User: Which surface of 5-formyltetrahydrofolate cyclo-ligase from Cyanobacteriota does this 86-residue minibinder cover?

Target: MRDPDPAAEKIELRRHYRQQRRAALAASKDPIDPEEQIRHQVELELTRRERLGLLQGTVGIYWPLAGEVDLRRLQPSPGQPVALPAADGEGRLHYHLWGASPLAPDGCGIPAPRDQPALPPQQLALLLVPALAIDRTGIRLGYGGGYYDRLRAQAAWRAVPALVVLPDACVSQEPLPRDPWDQPFDGWISECGCTCLTGC

Starting binder: METLREAFKGNKHLKKILHFLYRSLYGPDFSDEEFYDFIEYFKAKMAKEGESPSEFFKKLSKMSIYDLQEEYEDVFYQYIEEKAKQ

Predicted complex (target, then binder):
């Protein structure tokens, strides 16, 4: 392809990082499971934030799609409420407390706790967000739906710390494409630990 | 002969999933016609000979979203490659 079409360039970048993420997580053999290492680093970061008084509220996680690190063992446990996002099918996300009630498909068909009211951003202490890649300035490459970027276009949601969860191989050393309204994420958690860009 | 649009009327939940998956691979800027063109291609690759759209969709609805995503992704990249040759 001699002249990059911006849409075609993003499709190929997503293909590249889907393959990178898949390879990084699938390379696991005994004794070390990369996905488990990432989950462990997430737990360490949550413990650090709790000790510092930075988890006053609910932690937003996600329902994993293929290739995403599964954080569901963080589901409702004593002392730390957890929320799942629900998409409305129109490009908007709302977070709902994840309790004992059965999940139901959201507007994109993803399991979500639809019987709970949407949480305001002030009740979220931290968002853990999936991605295909993140660059060193916090620009996230996602699935092209713009759901998290659209959420974070709102100032109240930008005030909630947001960390991307992914393998280190998906941290891009080169700048990722950025739309004018994209806000940088606060950092990422990989098997190498948490990198916080904004003092989060 | 049943169209995809007719079959989706009886399977609105599946349409949401397939539309989400298409958007996640392609990005936000596509027409309905582009989406349906891909679904025709996907059916052509995945369905048994003679399966109606509704019969095919019933099979897809029994798949986990994880398994559906993997098959859909593989076929999507074949489709993009074939369109690029045109």

Advisor: It covers an arginine-rich helix, including target Arg15 and Arg18, and loops bearing target Leu65, Ala66, Cys108 and Tyr143. The binder meets them with helices 2 and 5. All structures and outcomes here are computed, not measured.

User: Does p.Arg23Phe + p.Glu70Lys render the binder less effective at binding the target?

Advisor: Yes, it is predicted to be less effective than the start. Binder Arg23 in helix 2 lies against target Gly145, near the like-charged Arg150, while binder Glu70 in helix 5 grazes target Ala66. The variant cannot be placed reliably, and neither substitution can be blamed alone.

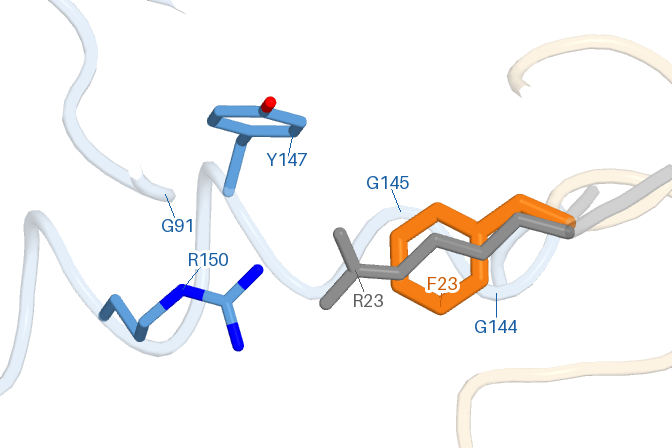
Binder p.Arg23Phe near target Gly145 and Arg150, with the old side chain gray, the new one orange and target residues blue. These views use one predicted model apiece and draw its polar contacts as dashes; the text follows the consensus of the predictions, so the two can differ.

User: Would you expect p.Gln69Lys to destabilise the complex?

Advisor: Yes, severe destabilisation is predicted. Binder Gln69 in helix 5 rests on target Ala66 and hydrogen-bonds to its backbone. With lysine, no dependable arrangement emerges, suggesting that a long cation replaces this neutral amide poorly.

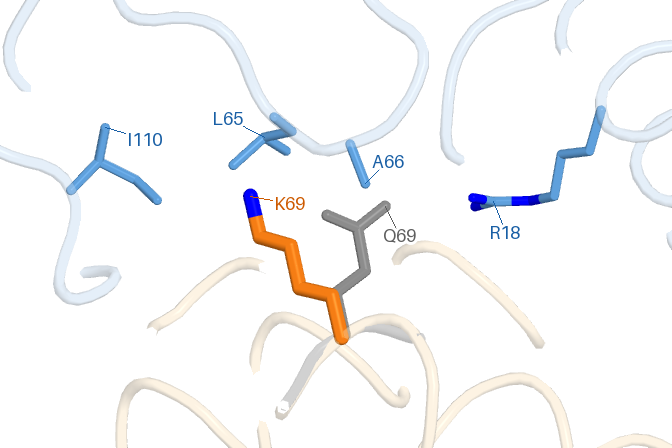
Binder p.Gln69Lys laid onto the earlier pose, near target Arg18, Leu65 and Ala66.

User: Should p.Ile17Phe go into the affinity-maturation round?

Advisor: Yes; it greatly boosts predicted binding and becomes the current lead. Binder Ile17 in helix 2 only brushes target Cys108 and Gly109, whereas phenylalanine reaches target Leu65 and Ile110, probably filling a hydrophobic patch. Binder Phe20 also gains target Ile110, and binder Gln69 meets target Leu65 and hydrogen-bonds to Tyr143.

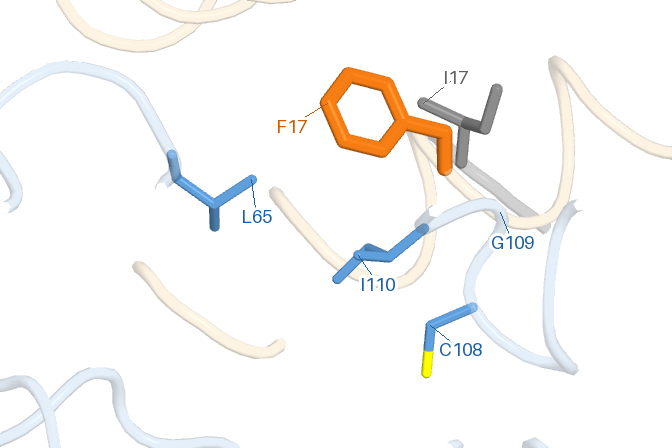
Binder p.Ile17Phe with target Leu65, Cys108, Gly109 and Ile110.

User: If we swap in p.Ile65Leu, does the binder hold on any differently?

Advisor: Yes, it is predicted to hold on better, and the substitution is kept. In helix 5, binder Ile65 skims target Trp63, while leucine settles against target Pro111, perhaps because branching farther from the backbone fits better.

Binder Phe17 gains a backbone hydrogen bond with target Cys108, and binder Leu25 meets target Arg18. The backbone of binder Ser24 switches its hydrogen bond from target Gly144 to Arg18. Binder Arg23 moves away from target Arg150, and binder Gln69 leaves target Leu65.

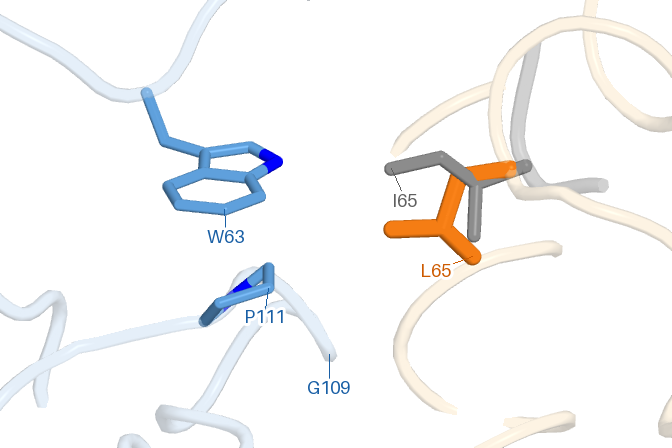
Binder p.Ile65Leu with target Trp63, Gly109 and Pro111.

User: Would the p.Tyr77Lys variant outcompete the current lead?

Advisor: No, it is predicted to lose. Binder Tyr77 in helix 5 leans on target Arg15, but lysine scarcely reaches target Gln19, and the salt bridge from binder Glu81 to target Arg15 disappears. An aromatic ring probably suits that arginine better than another positive charge.

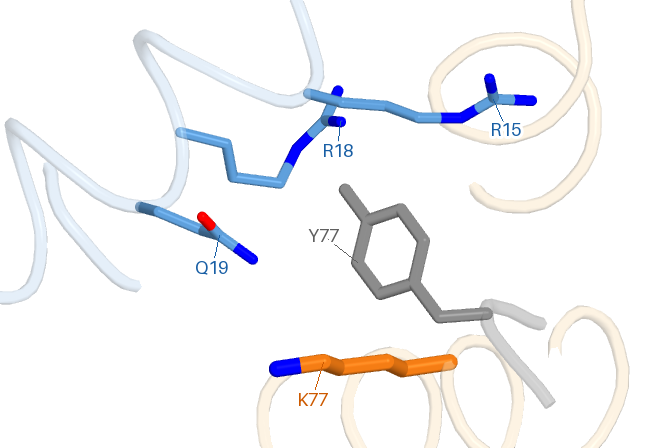
Binder p.Tyr77Lys with target Arg15, Arg18 and Gln19.

User: Does p.Gln69Lys make the current lead less effective at binding?

Advisor: Yes, far less effective in the prediction. Lysine keeps glutamine's packing and hydrogen bond with target Ala66, but sits near target Arg21, and binder Phe17 loses its backbone bond to target Cys108. Charge repulsion may outweigh the retained contacts.

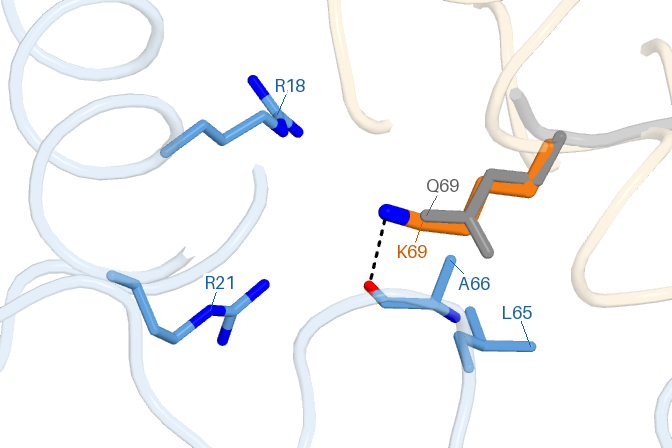
Binder p.Gln69Lys with target Arg21, Leu65 and Ala66.

User: Would you expect p.Gln69Val to destabilise the complex?

Advisor: Yes, the modelled complex is much less stable. Valine's side chain cannot make glutamine's hydrogen bond to target Ala66, and the variant finds no convincing placement. Since valine is uncharged, glutamine's reach and polarity probably matter as well as its neutrality.

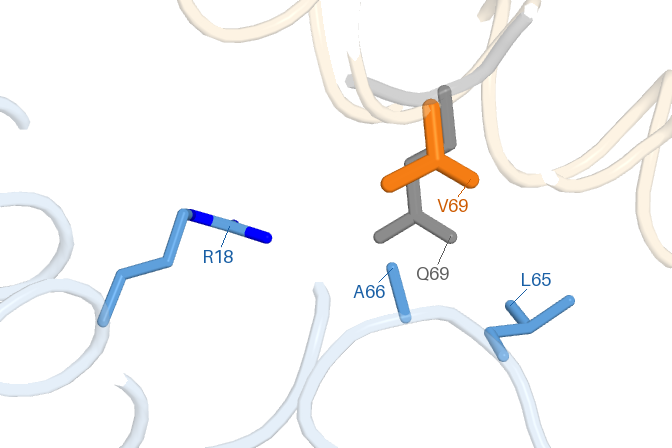
Binder p.Gln69Val laid onto the earlier pose, near target Arg18, Leu65 and Ala66.

User: Should p.Phe17Met go into affinity maturation?

Advisor: No; it sharply undermines predicted binding. Methionine keeps contact with target Gly109 but loses target Leu65, Ile110 and the backbone bond with Cys108. Binder Leu65 also shifts from target Pro111 to the target's own Leu65. With isoleucine also inferior, this patch seems to need the broad ring beyond mere hydrophobicity.

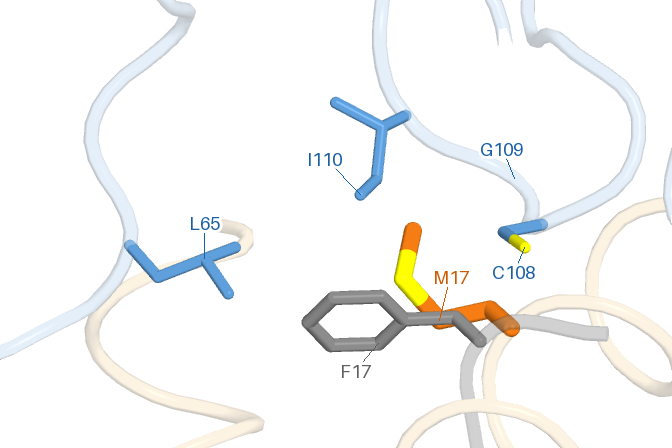
Binder p.Phe17Met with target Leu65, Cys108, Gly109 and Ile110.

User: With p.Leu68Val swapped in, does the binder's hold change?

Advisor: Yes, its predicted hold is far weaker. Binder Leu68 in helix 5 has no persistent target contact, and the variant's placement is uncertain, so contacts do not explain this. Valine, smaller and less suited to helices, might disturb the binder's own fold.

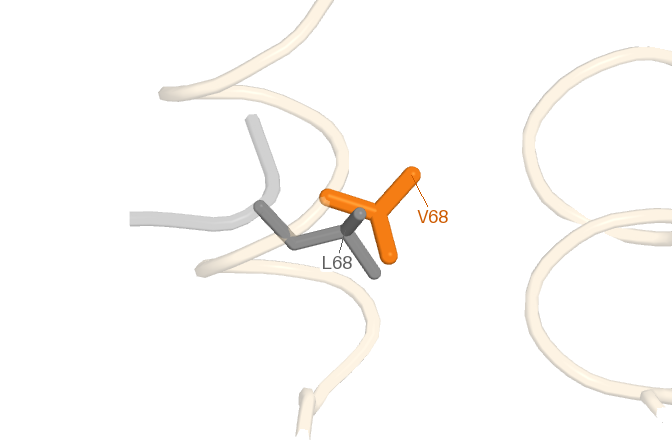
Binder p.Leu68Val, with no target residue close enough to draw.

User: Would p.His13Asn + p.Tyr66Lys outcompete the current lead?

Advisor: Yes, the predictions suggest it would, and both substitutions carry forward. Binder position 13 in helix 2 touches target Pro105 either way. In helix 5, binder Lys66 extends tyrosine's contact with target Ala66 to Pro64 and Leu65, despite nearby target Arg72. Its flexible chain may follow the loop better, but neither substitution is tested alone.

Elsewhere, the backbone bond of binder Ser24 returns from target Arg18 to Gly144, binder Arg23 again nears target Arg150, and binder Glu73 loses a salt bridge with target Arg22.

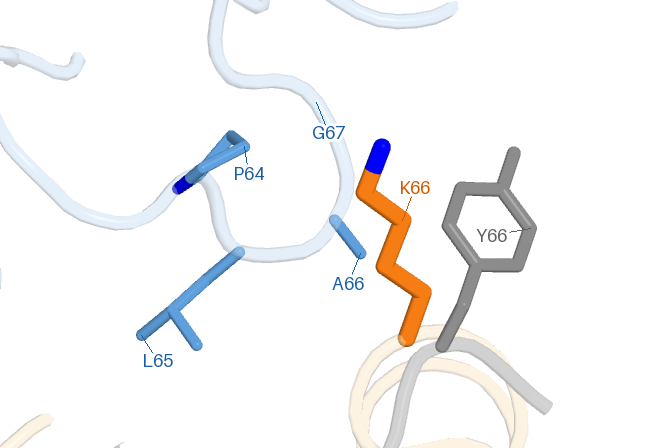
Binder p.Tyr66Lys with target Pro64, Leu65 and Ala66.

User: Does p.Glu70Asn render the binder less effective?

Advisor: Yes, its computed binding is far poorer. In the current lead, binder Glu70 forms salt bridges with target Arg18 and Arg22, hydrogen-bonds to Arg18 through its backbone, and touches target Ala66. Shorter, neutral asparagine leaves no trustworthy pose, plausibly because the charge pairing is gone.

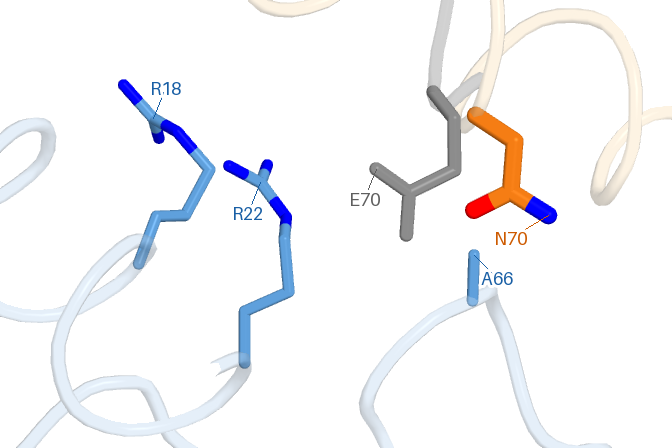
Binder p.Glu70Asn with target Arg18, Arg22 and Ala66.

User: Would you expect p.Tyr26Lys + p.Gln69Lys to destabilise the complex?

Advisor: Yes, a large loss of stability is expected. Binder Tyr26 in helix 2 rests against target Ile11, and binder Gln69 hydrogen-bonds to target Ala66 and Tyr143. Neither lysine keeps a lasting contact, the pose shifts, and binder Lys66 leaves target Leu65. Lysine at 69 is harmful alone in earlier designs, so the share due to position 26 is unclear.

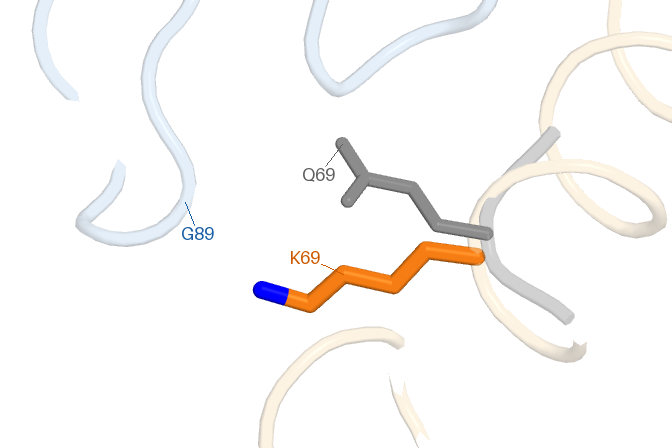
Binder p.Gln69Lys near target Gly89, with the old binder laid onto the new pose.

User: Does p.Glu70Ile belong in the affinity-maturation round?

Advisor: No; it is predicted to undermine binding severely. Isoleucine cannot form glutamate's salt bridges with target Arg18 and Arg22, and no clear binding mode emerges. Polar and hydrophobic replacements both fare badly, pointing to a need for the negative charge.

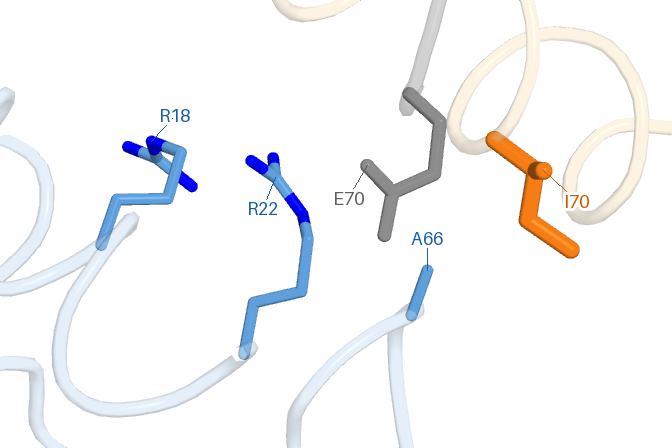
Binder p.Glu70Ile with target Arg18, Arg22 and Ala66.

User: If we swap in p.Glu81Gln, does the binder hold on differently?

Advisor: Not really; predicted binding is about the same, and the current lead stays. Binder Glu81 in helix 5 forms a salt bridge with target Arg15, which glutamine only grazes. This bridge appears dispensable, perhaps because water competes for both charges.

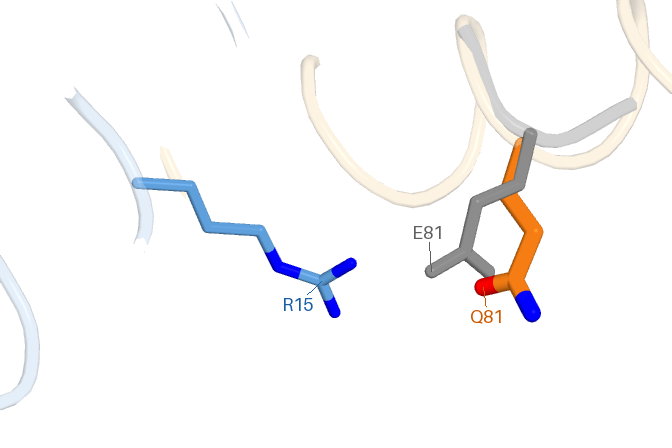
Binder p.Glu81Gln with target Arg15.

User: Would p.Arg23Pro outcompete the current lead?

Advisor: No, it is predicted to lose by a wide margin. Binder Arg23 touches target Gly145, and the variant has no reliable placement. Proline removes a like charge near target Arg150 but probably distorts helix 2. The earlier phenylalanine came with another substitution, so whether arginine itself is needed remains open.

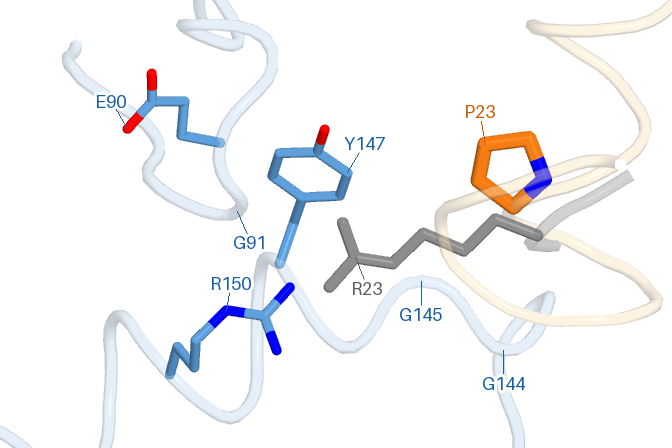
Binder p.Arg23Pro with target Gly145, Tyr147 and Arg150.

User: Which design ranks best overall?

Advisor: The one carrying p.His13Asn + p.Ile17Phe + p.Ile65Leu + p.Tyr66Lys. Its predicted binding is far better than the start's, and its interface is modelled with confidence.

Final binder: METLREAFKGNKNLKKFLHFLYRSLYGPDFSDEEFYDFIEYFKAKMAKEGESPSEFFKKLSKMSLKDLQEEYEDVFYQYIEEKAKQ

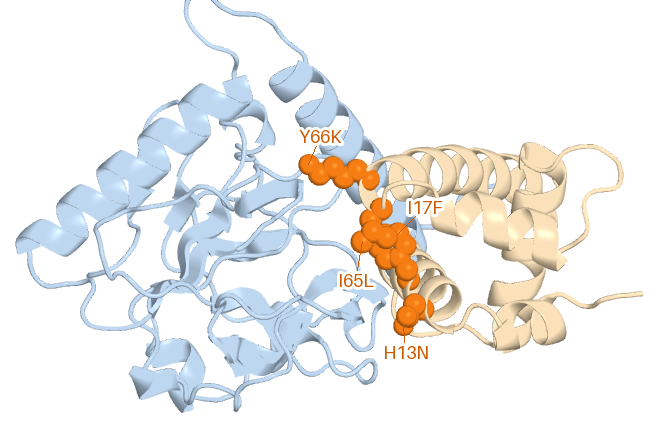
The whole final complex, with the target pale blue, the binder pale orange and side chains that differ from the start as orange spheres.

User: What does this target want from a binder?

Advisor: On binder helix 2, the predictions favor phenylalanine at 17, joining Phe20 over target Leu65 and Ile110. On helix 5, they favor leucine at 65 against target Pro111, glutamine at 69 for hydrogen bonds to target Ala66 and Tyr143, and tyrosine at 77 beside target Arg15. They also favor glutamate at 70 facing target Arg18 and Arg22, where binder Glu73 and Asp74 add negative charge. Binder Asn13 and Lys66 are supported only as a pair, while position 81 tolerates glutamine.

The predictions argue against lysine at binder positions 69 or 77 near the target's arginines, valine at 69, neutral residues at 70, aliphatic replacements at 17 and proline at 23. They also favor keeping binder Leu68, even though it makes no lasting contact with the target.